Antibody Fv design against archaeal SecB

A phenylalanine projecting from a helix marks this site on the archaeal preprotein translocase subunit SecB, which also takes in a strand and a largely hydrophobic loop. Every structure and binding change described here is a computed prediction, with no measurement behind it.

Target: MDDVKIMGRFTDHTVRRVECKRTVDEISDFRLSYNFNITKKEIENKVFNIEYTFTIEYKEDVGLVVVEGALSYKDTPKALKDLSKNWDENTVFQQRLFNLIFRNAVTMVMDLSRHLDLPAPIFFPEIRPDQLK

Starting Fv: VH: EVQLVESGGGLVQPGGSLRLSCAASGFSLDNLRLSWVRQAPGKGLEWVATISADGSKTYYLDSVKGRFTISRDSSKNTLYLQMNSLRAEDTAVYYCAPQLFFLIMYWGQGTLVTVSS VL: DIQMTQSPSSLSASVGDRVTITCKASQNIIEALAWYQQKPGKAPKTLIYLASESHTGVPSRFSGSGSGTDFTLTISSLQPEDFATYFCLQFKSKSSTFGQGTKVEIK

Backbone model:
């Protein structure tokens, strides 16, 4: 009966900084390294404020794509206190947060890497374009 | 270019040990949550073990706790599963499953472990 | 542990059919459910996560729905490449568990 519901909503998503660089003239070998970090989470004025960094490195020292952003989550004071106090237990909230950030970041990261002729940084074992018809 | 290759499987007697490896190329396992998932012949999938992205926490299927140990070696870009005190019920194909947050990026092709007298 | 029960265990269908597969959790998992496709001799592929979110590159004929304890994977118009086994996975708890699978066969 006492189901945990996520009744609030994310608002005010803003990308604050992007960085994209290529450090070599010719790309031969590289290894992609992904890093997604929540860099700030705090309650202010009944709003849960979240900052994040999504980083893709082309190792070793080939290139870099960084997206830094911020967003807010509005819910009841009780729900926000629970999220702040019990972050690790709120796995569904974390998954929803990741989904929001990831869906917005993927397009940007692909565009930034393309502008510098870096190899596409995100692969999925997925359907080829000719199979999407 | 991107590869995820499990190895170290084989035939082993009950009570024996094996160490599975999962080597990644084309991408780094660093900062990823890493899991082992197994599938007994003709059966469904079963989650076996997970190591957190920073390596600080590990989680195990109850039936393997105390017998299996998940670990990673960043210098070799490799995930390991040390399996001790093996039982017939551990017979399965073992898959490596790296995750960006909760999203499984790739599944390996699997390595077969057979525990039989 | 949270147990996942899939239904049906197998079904036969023709190309173009609408197919639905259900998963029931023994406890409330909110939306922490993923769907996977596995073809014989192959590793699984992610289709849906967070109950209803399509993984990148997944055809639009695949959709997921549900919340709480009851979840559905729908294939709106079955294609020849969709004959496979489908699994749900809960990831609410740290000891994730799969459903037993649903085999979709050609009629």

Numbering is sequential along each chain and follows no antibody scheme. That phenylalanine is target F98, and at the start heavy L100, F101 and L103 of CDR-H3 gather around it. Heavy G26 and S28 make backbone hydrogen bonds with target L32 in the strand, while the light chain meets the helix from target T91 to R103. Each variant is built on, and compared with, the current lead, initially the starting Fv.

1. With heavy F102Q, the modelled interface deteriorates. This CDR-H3 phenylalanine lies against target T91, Q94 and Q95, whereas glutamine keeps only T91. These helix residues are polar, but their side chains include carbon surface that a broad ring probably covers better than a flexible amide.

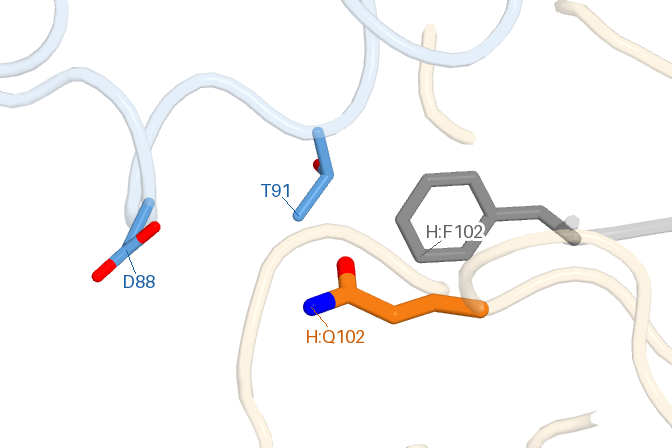
Heavy F102Q near target D88 and T91, with the old binder overlaid on the new pose; the old side chain is gray, the new one orange and the target residues blue. Dashes in these pictures mark polar contacts in a single prediction; the description keeps to bonds found in a majority of the models.

2. Heavy F102K underperforms in silico. Lysine likewise holds target T91 and lets go of Q94 and Q95. Elsewhere, heavy V2 meets target I122, the heavy F101 backbone hydrogen-bonds to target Q95, and light H55 bonds to target E126, but these additions apparently cannot make up for the ring.

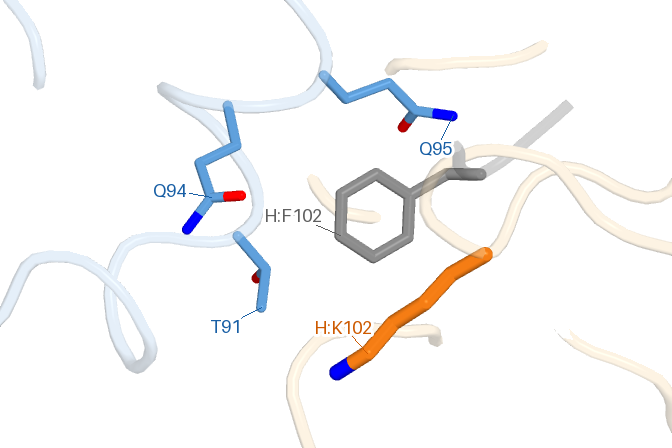
Heavy F102K with target T91, Q94 and Q95.

3. Pairing heavy F102E with light F91Y is computed to be unfavorable. The glutamate only grazes target T91 and Q95, while the CDR-L3 tyrosine rests on target Q95 as its predecessor does. Heavy N31 also loses target N35. Given the earlier variants, the heavy swap is the likelier cause, though neither swap is tested alone.

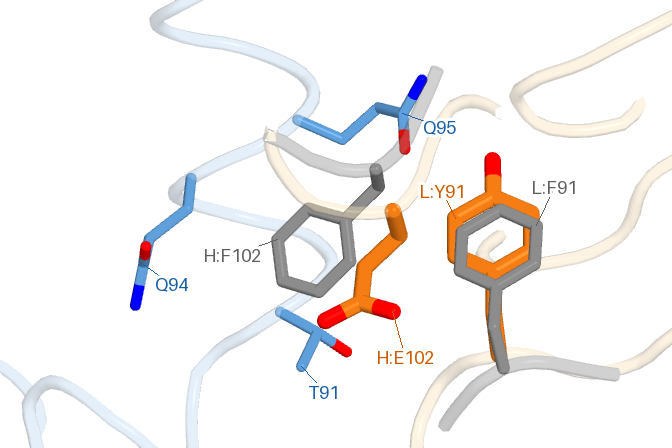
Heavy F102E and light F91Y with target T91, Q94 and Q95.

4. Light E53Q and light K94H come together, and the modelled interface improves. In CDR-L2, position 53 gives up a salt bridge to target R103 for a faint contact with target N99. In CDR-L3, a lysine that hardly reaches target D88 becomes a histidine that hydrogen-bonds to the D88 backbone and leans on target T91. The compact ring may fit this end of the helix better, but this variant cannot apportion credit. Both swaps enter the current lead.

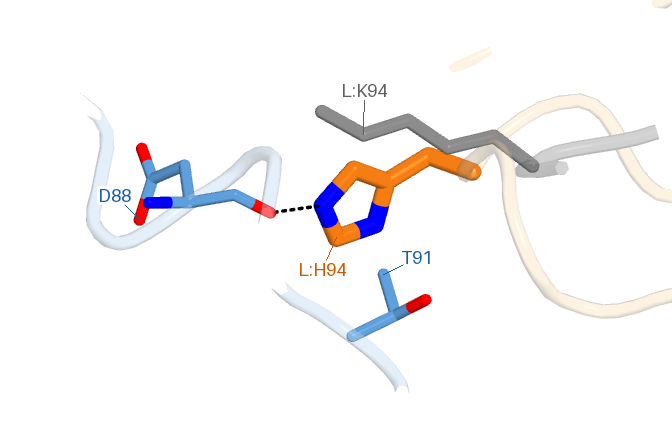
Light K94H with target D88 and T91.

5. Heavy N31I underperforms by a wide margin in silico. Either side chain at this CDR-H1 position touches target N35, and a backbone hydrogen bond to target Q95 simply moves from heavy F102 to F101. The contacts do not explain so large a drop. Possibly a branched, nonpolar group is a poor neighbor for this polar stretch of strand.

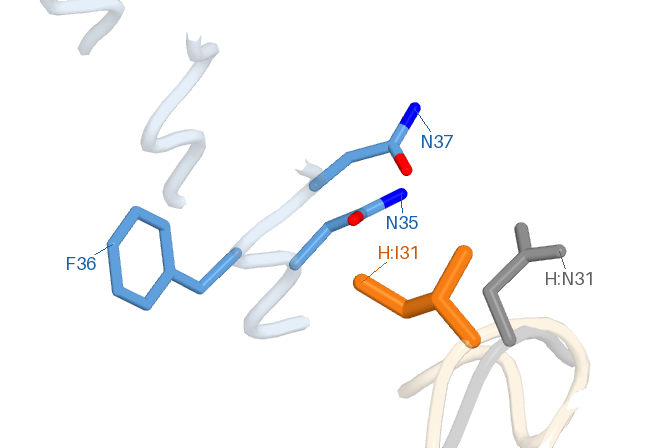
Heavy N31I near target N35, F36 and N37, with the old binder overlaid on the new pose.

6. Heavy L103V is computed to be roughly neutral. In the current lead this CDR-H3 leucine reaches target P125 in the loop; the shorter valine sits against target Q95 instead. Light Y49 and the light L50 backbone also engage Q95, and the heavy F101 backbone replaces that of heavy F102 as a hydrogen-bond partner for it. The trade seems to balance, and leucine stays.

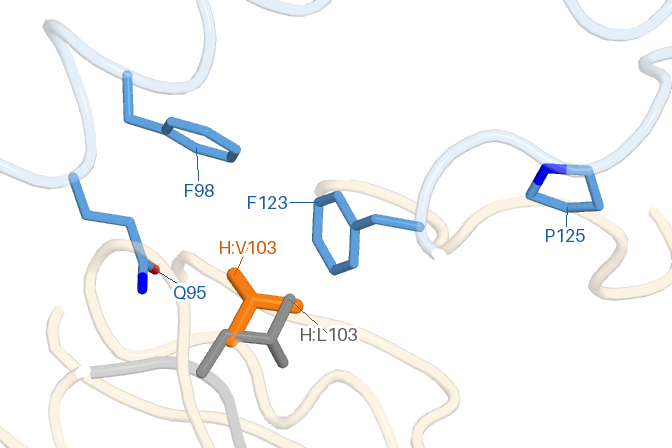
Heavy L103V with target Q95, F98, F123 and P125.

7. After light L50F, the modelled interface deteriorates. The CDR-L2 leucine nestles against target Q95 and R96, whereas phenylalanine meets target F98, N99 and F102 in a shifted pose. Heavy F27 and N31 gain contacts along the target strand, but the salt bridge from light E31 to target R96 disappears, as do backbone hydrogen bonds from heavy F102 to target Q95 and from light F91 to target T91. The ring appears too bulky for the existing arrangement.

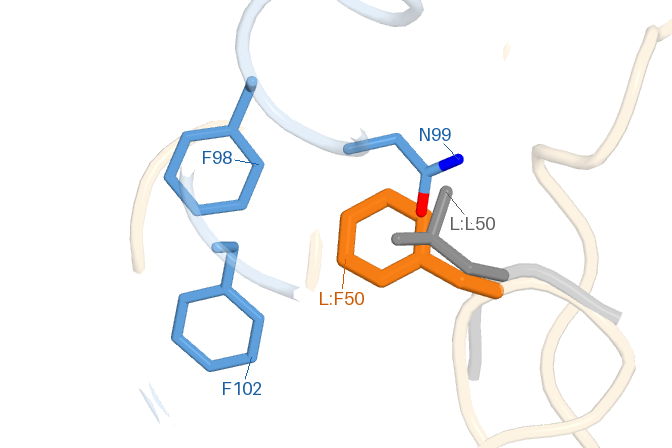
Light L50F near target F98, N99 and F102, with the old binder overlaid on the new pose.

8. Light T56L outperforms the current lead in silico. The CDR-L2 threonine touches target E126 and hydrogen-bonds to its backbone; leucine settles against target F124 and I127. Covering those nonpolar loop residues is plausibly worth more than a hydrogen bond that water could also supply. Elsewhere, heavy L100 reaches target F102, light L50 reaches target N99, and heavy F102 exchanges its backbone bond to target Q95 for a packing contact. The swap is carried forward.

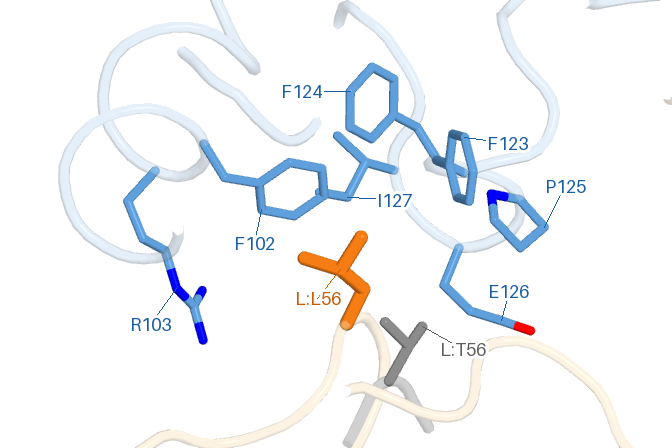
Light T56L with target F102, R103 and the loop from F123 to I127.

9. Light I30Y is computed to be favorable. Both CDR-L1 side chains contact target V92, so the local contacts alone do not account for the gain. Tyrosine may cover the valine more fully or help seat the Fv: light E31 now lies against target R96, and heavy Y106 gains a hydrogen bond to target Y34. The tyrosine joins the current lead.

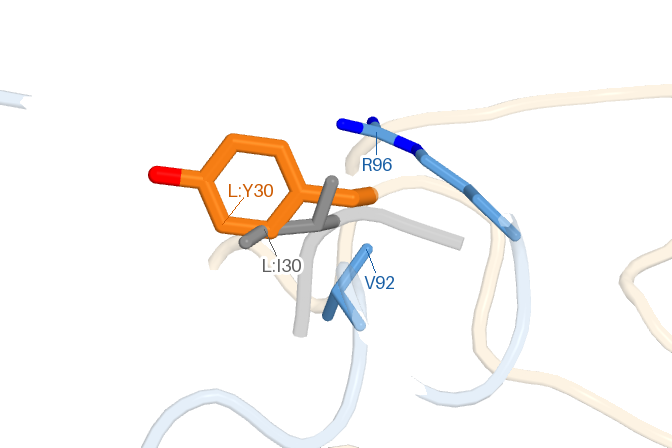
Light I30Y with target V92 and R96.

10. The reversion light Q53E leaves the modelled interface about as good as before. Glutamate keeps the contact with target N99, adds a hydrogen bond to it and restores the salt bridge to target R103. The cost of stripping water from the charges may cancel those gains. This also suggests that light K94H drives the improvement in variant 4, although the background now differs. Glutamine remains.

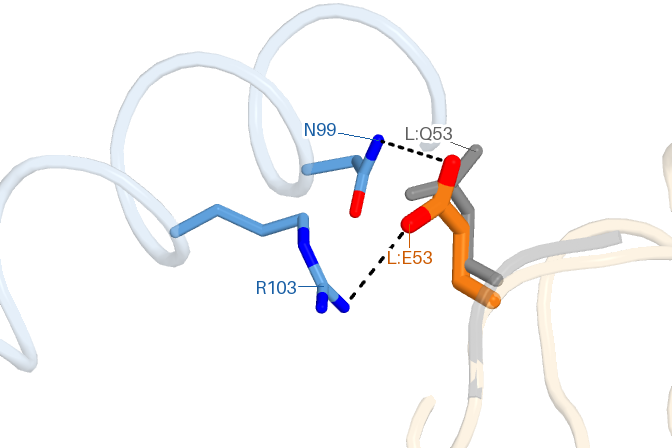
Light Q53E with target N99 and R103.

11. Heavy G26V with light S93G performs on a par with the current lead in silico. The CDR-H1 valine preserves the backbone hydrogen bond with target L32 and adds contacts with target F123 and P129, while heavy Q3 takes over from heavy V2 against F123. Light position 93 in CDR-L3 only brushes target T91 either way. The extra packing may be too peripheral to matter, and neither swap is kept.

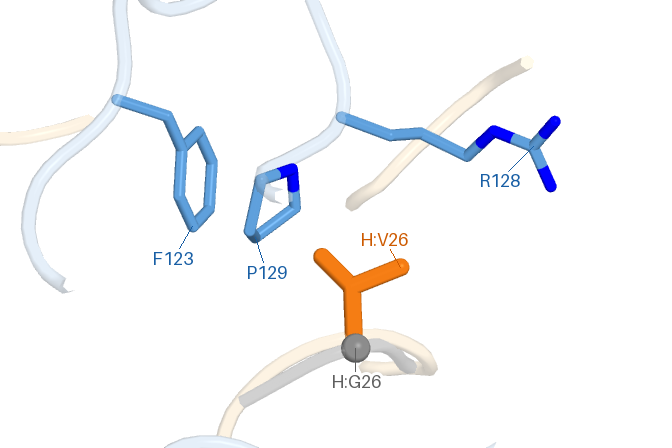
Heavy G26V with target F123, R128 and P129.

12. Light L56M makes little computed difference. Leucine, which in the current lead contacts target I122 and F124, gives way to a methionine against target V106 and F124, and heavy Y106 loses its hydrogen bond to target Y34. One nonpolar side chain on F124 seems about as good as the other, so leucine is retained.

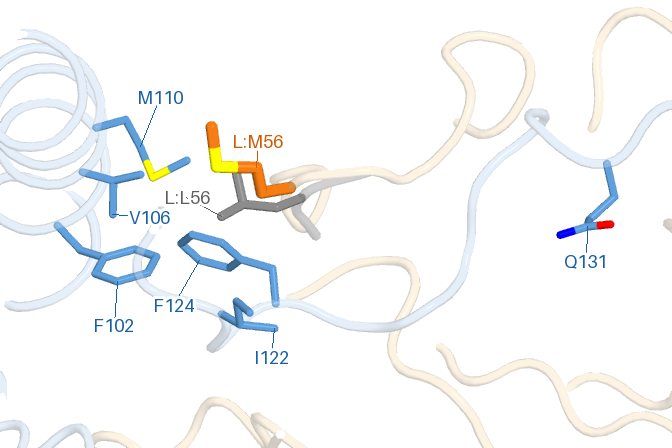
Light L56M with target F102, V106, M110, I122, F124 and Q131.

13. With light L56V, the modelled interface holds steady. Valine loses target I122 but still touches target F124. Leucine, methionine and valine all share that contact, which the similarly sized but polar threonine lacks, so nonpolar character probably counts for more than length here. The current lead is unchanged.

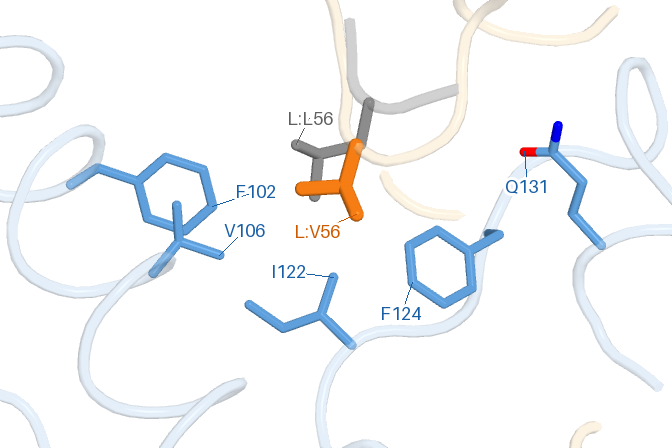
Light L56V with target F102, V106, I122, F124 and Q131.

14. Heavy F102S combined with heavy M105Y is computed to be strongly unfavorable. Within CDR-H3, serine keeps target Q95 but loses T91, and position 105 leaves target Y34 for F124. Heavy F27, K57 and L103 also lose their packing against target Y34, D88 and F98, respectively, and new contacts from heavy N31, light Y30 and light F91 do not compensate. Losing the ring at heavy 102 probably contributes, but the two swaps cannot be separated. Both are dropped.

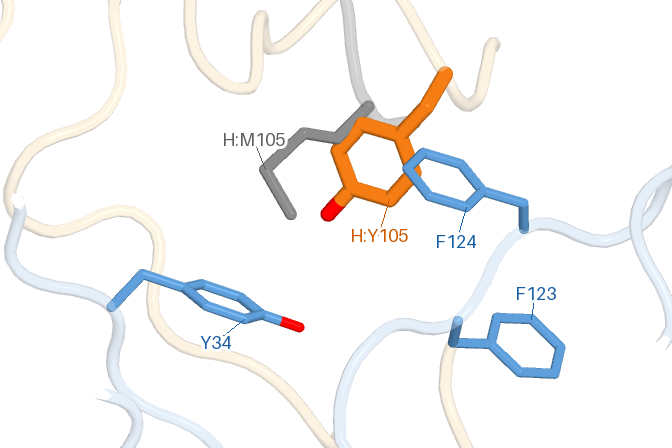
Heavy M105Y with target Y34, F123 and F124.

The best design overall is variant 9, which carries light I30Y, E53Q, T56L and K94H with an unchanged heavy chain, and far outperforms the starting Fv in silico.

Final Fv: VH: EVQLVESGGGLVQPGGSLRLSCAASGFSLDNLRLSWVRQAPGKGLEWVATISADGSKTYYLDSVKGRFTISRDSSKNTLYLQMNSLRAEDTAVYYCAPQLFFLIMYWGQGTLVTVSS VL: DIQMTQSPSSLSASVGDRVTITCKASQNIYEALAWYQQKPGKAPKTLIYLASQSHLGVPSRFSGSGSGTDFTLTISSLQPEDFATYFCLQFKSHSSTFGQGTKVEIK

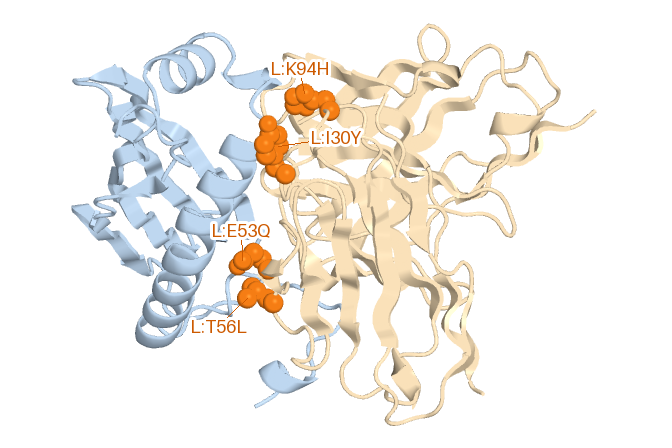
The whole final complex, with the target pale blue, the binder pale orange and the side chains that differ from the start as orange spheres.

For this target, the predictions favor a hydrophobic CDR-H3, with heavy L100, F101 and L103 around target F98, heavy M105 and Y106 at target Y34, and a phenylalanine at heavy 102 across target T91 and Q95. Heavy G26 and S28 hold the strand through their backbones, while heavy K57 and light E31 pair with the opposite charges of target D88 and R96. Several of these roles rest on the modelled structure alone, since the positions are never varied.

On the light chain, the predictions favor a nonpolar side chain at 56 against target F124, tyrosine at 30 over target V92, and probably histidine at 94 beside target D88 and T91. Light 53 accepts glutamine or glutamate, and heavy 103 leucine or valine. They disfavor polar or charged replacements at heavy 102, isoleucine in place of heavy N31, and a bulky phenylalanine in place of light L50, even when such swaps bring new contacts elsewhere.